# Mutating a helical minibinder against Acaryochloris ADP-ribose pyrophosphatase

The target is ADP-ribose pyrophosphatase from Acaryochloris, possibly just one domain of it. The site is a patch of strands and adjoining loops that mixes hydrophobic, polar and charged side chains.

Target sequence: MSKQTIQETQQIPQEQWSTFFDQFTKTNSERILSLEVADKEMGDEPLIKQSPLASITYEPENKGNDVMIAIGHDALAYSHTVTEPNAVWVAKDDAGEVVALEIIDHSGNQTILRFS

Starting binder, 69 residues: QKKLPLTSTEKDFLNNIQLLSDYIEEQAAKNGGSLTEKDLKIIFEHIEHLERSSKVVRKSVKRQLKKLQ

Co-folded model of the target and the binder:
């Protein structure tokens, strides 16, 4: 069984989130992903098993301070919102391809996207 | 009487139900009250995502009920 090899992880500074997610959406739309949410009380819950990315957008504090993730077909995308995000981490493989995104809110809850 | 605000999970669930409702209405209007095979496949996929999210919503509601005790 082959494994994805994480070569690099980095935190994206908040001032770059809007530009990062806009660019990520342009270059990674339609990539197949899974999405799960995790916190101490609820544990891990899968929300998306395998569906294409439509978009990821960051709206800054004057617009609600949310990361909005749209998954599925552009005509009818499923929307997941991370309110009050605190940290964004990116994992890349040895070819520089993003293989995972992790968004952590101020309460410590995690939203994890894994790309295949 | 005690009450709690909607959680983010509850708001997302409501929004995704509304998106589905709007989509069905729009597609039916385009097709004279009918849905195409493509429409049905897209609707089916969205419903599968709603099914998974309902487990998260159920846990969120259970947590809210405990807070009211």
């Amino acid at each position: 069984m082959s494994k994805q090899t994480i070569q690099e992880t980095q935190q994206i500074p908040q001032e770059q989130w809007s530009t990062f997610f806009d660019q990520f959406t342009k270059t990674n739309s339609e990539r197949i992903l899974s999405l799960e949410v995790a916190d101490k009380e609820m544990g891990d819950e899968p929300l998306i098993k395998q569906s294409p990315l439509a978009s990821i957008t960051y709206e800054p504090e004057n617009k609600g301070n949310d990361v909005m993730i749209a998954i599925g077909h552009d005509a009818l995308a499923y929307s997941h919102t991370v309110t009050e995000p605190n940290a964004v981490w990116v994992a890349k493989d040895d070819a520089g391809e993003v293989v995972a995104l992790e968004i952590i809110d101020h309460s410590g809850n995690q939203t994890i996207l894994r790309f295949s | 009487q005690k009450k709690l605000p909607l959680t983010s999970t509850e708001k997302d669930f409501l929004n995704n139900i509304q998106l589905l409702s709007d989509y069905i209405e729009e597609q039916a209007a385009k097709n004279g009250g009918s849905l195409t095979e493509k429409d049905l496949k897209i609707i089916f996929e969205h419903i599968e995502h709603l099914e998974r999210s309902s487990k998260v919503v159920r846990k969120s509601v259970k947590r809210q009920l405990k807070k009211l005790q």

All structures and binding outcomes here come from computation, not experiment.

At the start, binder helix 1 runs along the target from A75 to T81. Helix 2 crosses target L76, Y78 and L47 and reaches the region around target E41 and M42. Each candidate is built from, and compared with, the best design so far, called the reference.

## Candidate 1: D12F and E45R

This pair is expected to hurt badly. In the reference, binder D12 hydrogen bonds to the backbone and side chain of target T81, and binder E45 to target S51. Phenylalanine cannot replace the aspartate's bonds, a plausible cause, but the candidate's placement is too uncertain to describe new contacts.

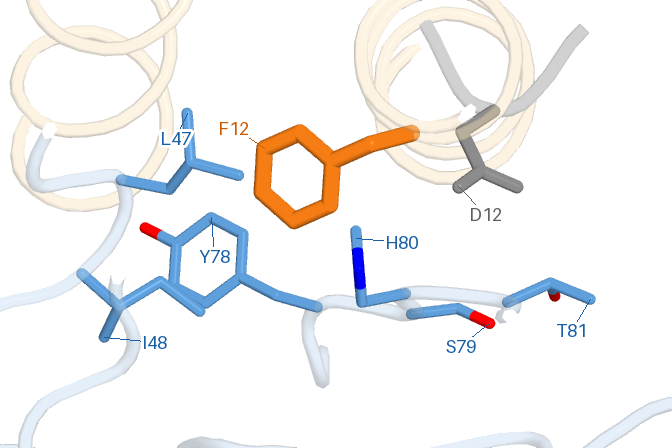
D12F near target H80 and T81, with the old side chain gray, the new one orange and target residues blue. The close-ups each come from a single predicted structure, whose polar contacts are dashed; the text follows the consensus of the predictions, so the two can differ.

## Candidate 2: V56I and R63L

Together these mutations are expected to help, and the candidate becomes the reference. On helix 2, V56 touches target V37, E45 and L47, whereas I56 meets M42 and E45. Binder L63 gives up arginine's salt bridges to target D39 and E41 and rests against E41 and M42. Both new side chains reach the methionine, so hydrophobic contact there may outweigh the lost charge pairing.

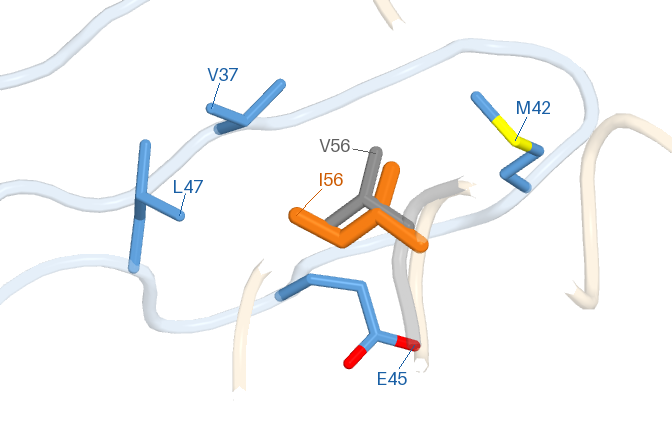
V56I among target V37, M42, E45 and L47.

## Candidate 3: D12L and K38A

The two changes are expected to hurt severely. Binder L12 still lies against target H80 and T81 but loses the hydrogen bonds to T81. Binder K38 only grazes target H73, so alanine removes little there. The missing bonds look like the greater cost, though neither mutation is tested alone.

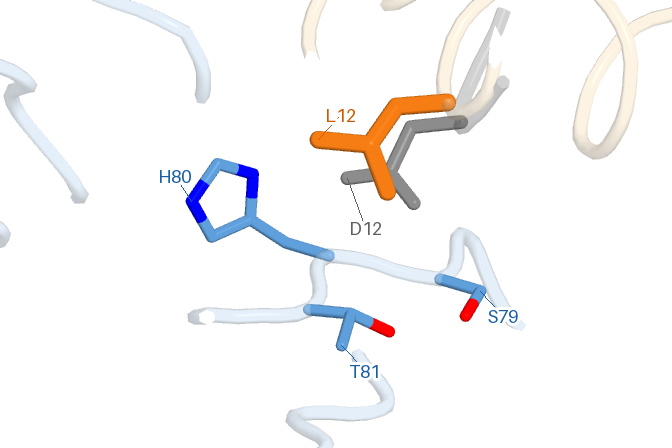
D12L beside target S79, H80 and T81.

## Candidate 4: N16D and R52L

This combination is expected to hurt a great deal. Binder D16 keeps a hydrogen bond to the backbone of target S79 and adds one to its side chain, while L52 adds target P46 to its L47 and K49 contacts. Nearby, binder H49 switches its hydrogen bond from target S51 to the L47 backbone, and binder L50 and S53 lose hold of target Y78. That rearrangement may cost more than the local gains provide.

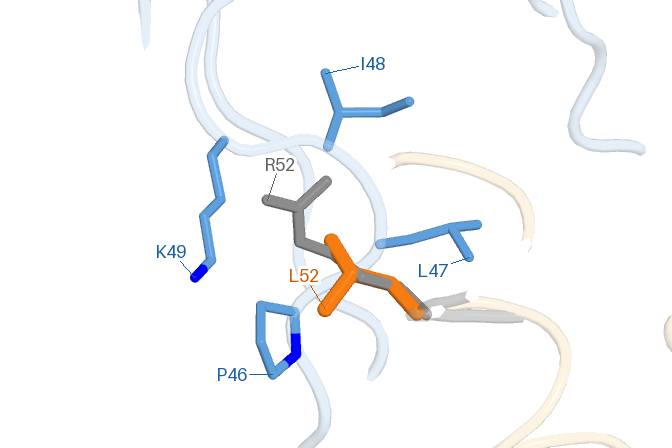
R52L with target P46, L47, I48 and K49.

## Candidate 5: L63I

L63I is expected to make no real difference, so leucine stays. Both isomers contact target E41 and M42, suggesting that the branching of the side chain matters little at this end of helix 2.

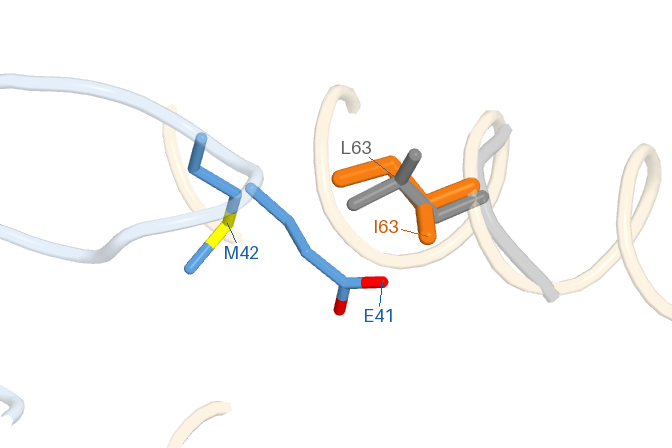
L63I next to target E41 and M42.

## Candidate 6: H46F

On its own, H46F is expected to help, and it joins the reference. The phenylalanine on helix 2 retains histidine's contacts with target L76 and Y78 and also reaches A77. A somewhat larger, nonpolar ring probably suits this hydrophobic patch, with no ring nitrogens to strip of water.

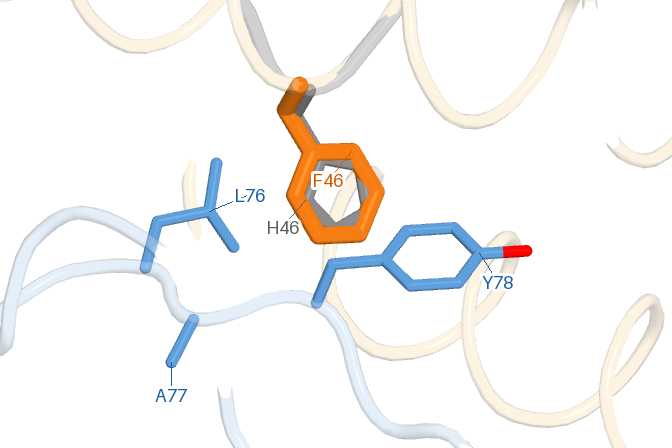
H46F against target L76, A77 and Y78.

## Candidate 7: N16F and S53K

These substitutions are expected to hurt sharply. In the reference, binder N16 hydrogen bonds to the backbone of target S79, and binder S53 to target Y78. No reliable binding geometry emerges for the candidate, so crowding by the larger residues and loss of those bonds are only possible explanations.

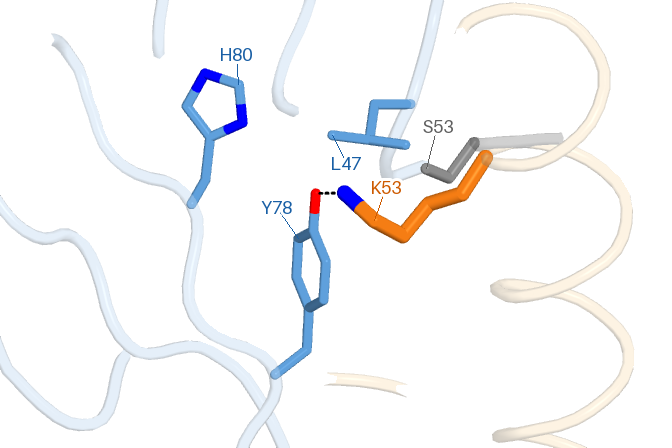
S53K near target L47, Y78 and H80.

## Candidate 8: Y23P and I42Q

Y23P with I42Q is expected to hurt greatly. Binder P23 still touches target A75 and L76. Binder Q42 keeps target H73 but loses L76, which binder L20 now contacts. Proline tends to disrupt a helix, and glutamine removes a hydrophobic partner for the target's leucine; either could contribute.

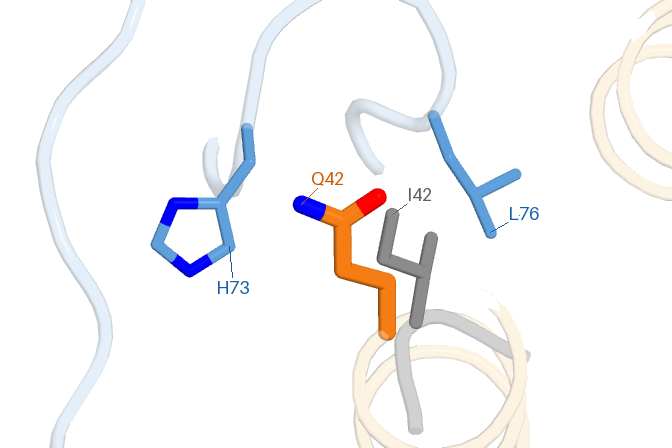
I42Q beside target H73 and L76.

## Candidate 9: L19F and I42L

The expected effect is neutral, and neither mutation is kept. Binder position 19 only brushes target L76, A77 and S79 with either residue. Binder L42 holds on to target H73 but not L76, so that particular contact seems dispensable here.

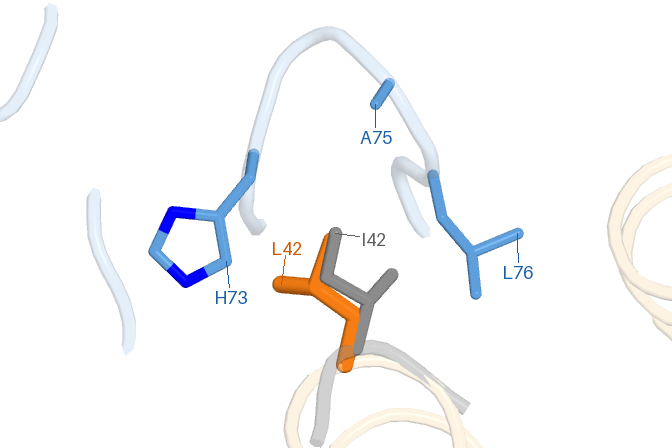
I42L with target H73, A75 and L76.

## Candidate 10: N16S and R52F

Combined, these are expected to hurt heavily. Binder S16 still meets target Y78 but, perhaps being too short, loses the bond to the S79 backbone. Binder F52 adds target P46. Elsewhere, binder L50 separates from target Y78, and binder I56 and L63 from target M42, hinting that helix 2 sits less snugly.

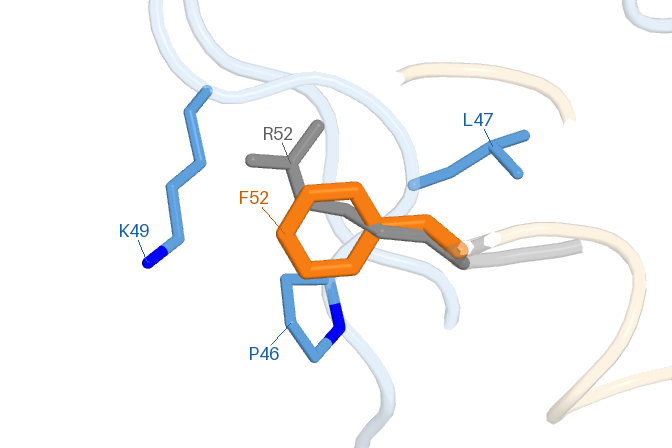
R52F against target P46, L47 and K49.

## Candidate 11: L50M and K67E

Predicted binding is about level, leaving the reference as it is. Binder M50 contacts target Y78 as leucine does, a conservative hydrophobic exchange. Binder K67 only skims target E41 in this reference, which may be why losing that contact with glutamate costs little.

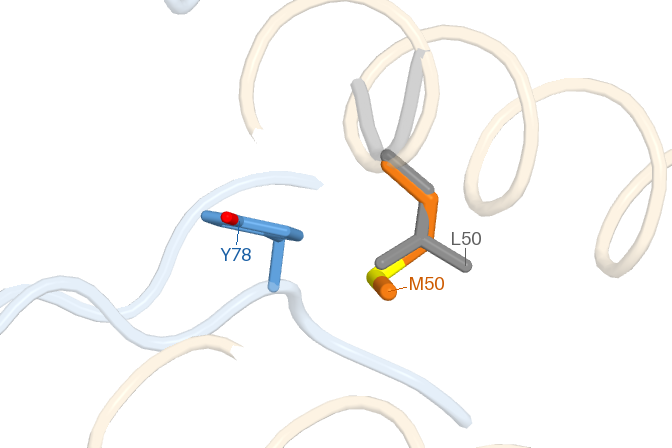
L50M beside target Y78.

## Candidate 12: K55Y

This mutation is expected neither to help nor to hurt, and it is not carried forward. Lysine at this helix 2 position has no lasting target contact, while tyrosine leans on target E45. An extra contact need not improve a design.

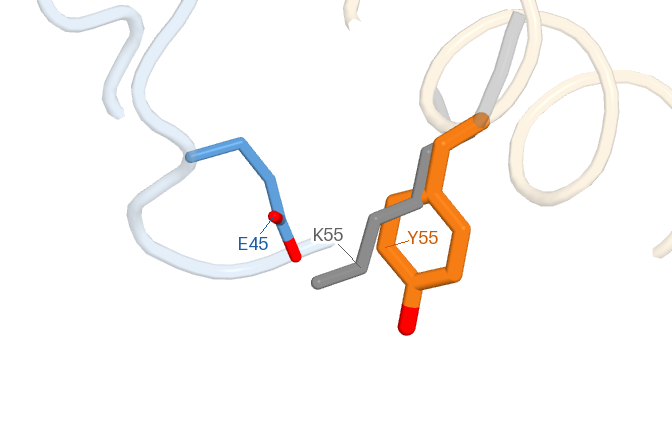
K55Y next to target E45.

## Candidate 13: K55V

Valine is likewise expected to be neutral, so K55 remains. It makes only glancing contact with target E45. With charged, aromatic and branched residues faring alike, binder position 55 looks peripheral.

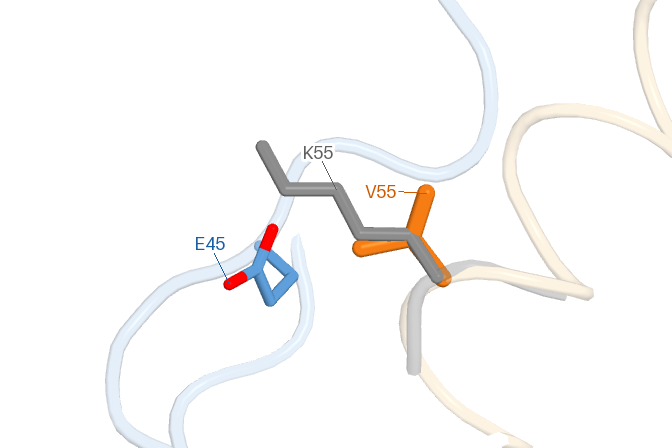
K55V near target E45.

## Candidate 14: F46I and H49M

Replacing both rings is expected to hurt badly. Binder I46 still contacts target L76, A77 and Y78, and binder M49 keeps target I48 and Y78. Binder E45 even gains a hydrogen bond to target H73. The contacts do not explain the loss, although flat rings may fit better around the target's tyrosine.

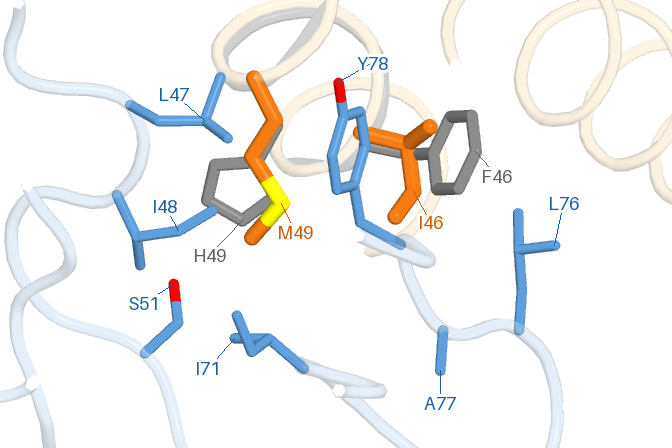
F46I and H49M with target I48, L76, A77 and Y78.

## Candidate 15: K41E

No appreciable change is expected from this charge reversal, and the reference stands. Neither lysine nor glutamate at this helix 2 position engages the target consistently.

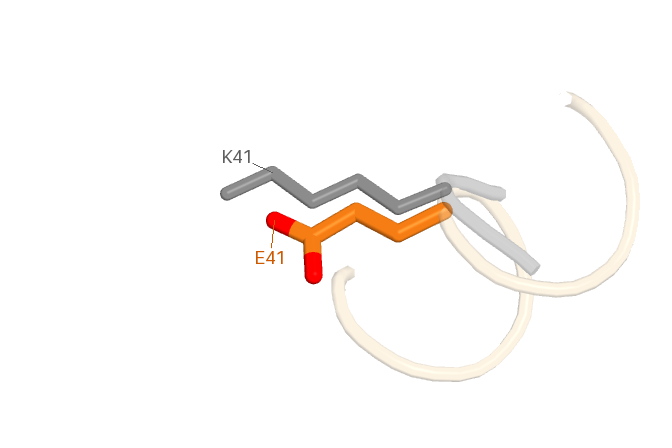
K41E, with no target residue close enough to draw.

## Candidate 16: F46Y and L50F

These mutations are expected to hurt. Binder Y46 keeps target L76, A77 and Y78, and binder F50 stays on Y78, so the contact partners give no explanation. The added hydroxyl may be poorly accommodated, or the extra ring may crowd the target's tyrosine.

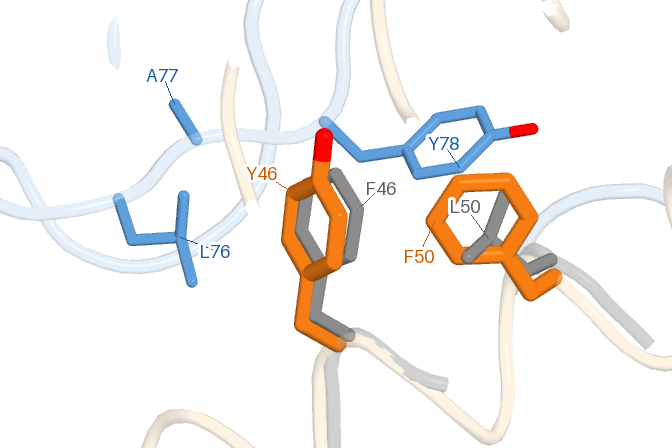
F46Y and L50F around target L76, A77 and Y78.

## Candidate 17: T9Y and S53A

This pair is expected to help, and both enter the reference. Binder T9 on helix 1 has no stable target contact, but tyrosine reaches target V37, D39 and M42 and hydrogen bonds to D39. Binder A53 trades serine's hydrogen bond to target Y78 for nonpolar contact with it. The gain could come from the tyrosine's reach, from alanine's fit and helix preference, or from both.

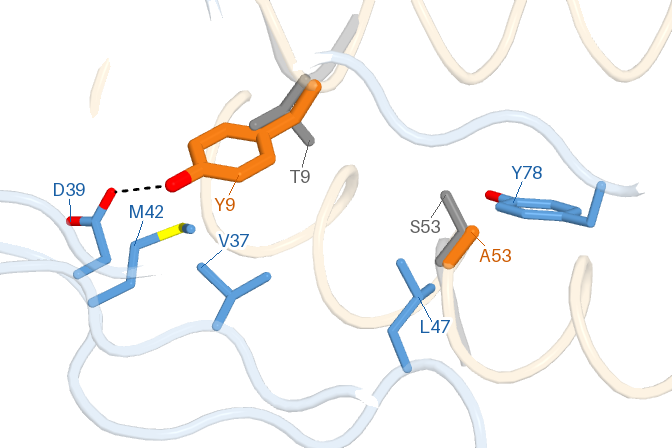
T9Y and S53A with target V37, D39, M42 and Y78.

## Candidate 18: I42A and F46W

Made together, I42A and F46W are expected to hurt. Binder A42 loses target H73 and scarcely reaches L76. Binder W46 keeps phenylalanine's partners, and binder R52 gains a hydrogen bond to the backbone of target L47. Alanine may leave a gap, or tryptophan may be too bulky.

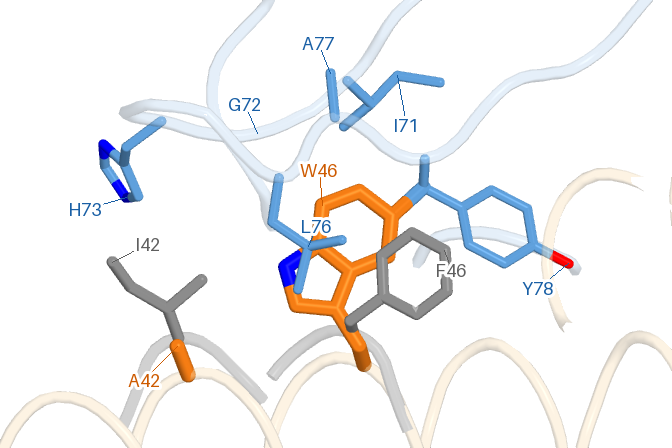
I42A and F46W near target H73, L76, A77 and Y78.

## Candidate 19: N16I and R52L

This double mutation is expected to hurt severely. Binder I16 touches target Y78 but cannot bond to the S79 backbone through its side chain, while binder L52 adds target I48. Binder D12 also loses its hold on target T81 and bonds to H80 instead, suggesting that helix 1 shifts along the strand.

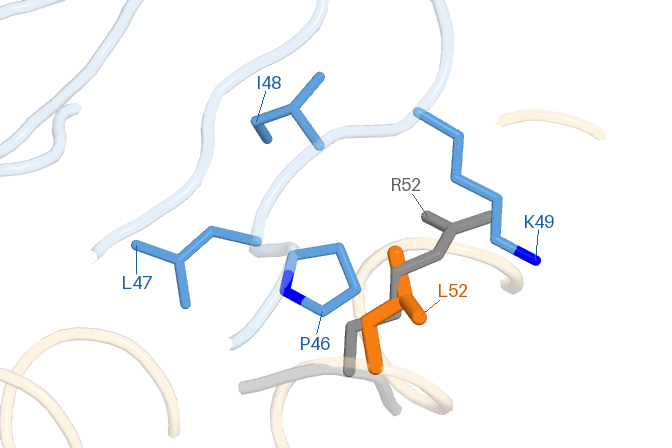
R52L alongside target P46, L47, I48 and K49.

## What this target wants from a binder

The best design is candidate 17, carrying T9Y, H46F, S53A, V56I and R63L. It is predicted to bind far better than the start, with a confidently modelled interface.

Final sequence: QKKLPLTSYEKDFLNNIQLLSDYIEEQAAKNGGSLTEKDLKIIFEFIEHLERASKIVRKSVKLQLKKLQ

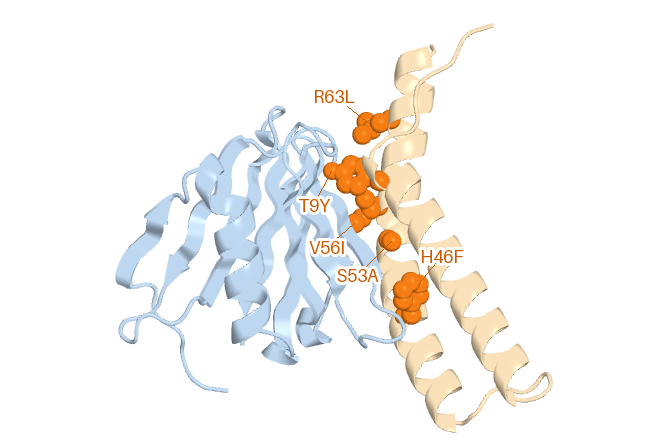
The final complex, with the target pale blue, the binder pale orange and mutated side chains as orange spheres.

On helix 1, the predictions favor short polar residues that hydrogen bond to the target strand: D12 to target T81, and N16 to target S79. Every candidate replacing either fares far worse, though always with a second mutation. Binder R52, against target L47 and K49, is only changed alongside N16, so its own importance is unresolved.

On helix 2, they favor closely fitting hydrophobic contact around target L76 and Y78. Binder F46 has the clearest support, accompanied by I42, H49, L50 and a small A53. Around target M42, they favor an aromatic Y9 and aliphatic residues at binder positions 56 and 63. Binder K59 and K67 form salt bridges with target E45 and E41 in the final model, although K67 appears replaceable, as do binder K41 and K55.

The predictions argue against sacrificing the strand hydrogen bonds for hydrophobic bulk, putting proline in helix 1, or assuming that a bigger ring beside target Y78 will fit better.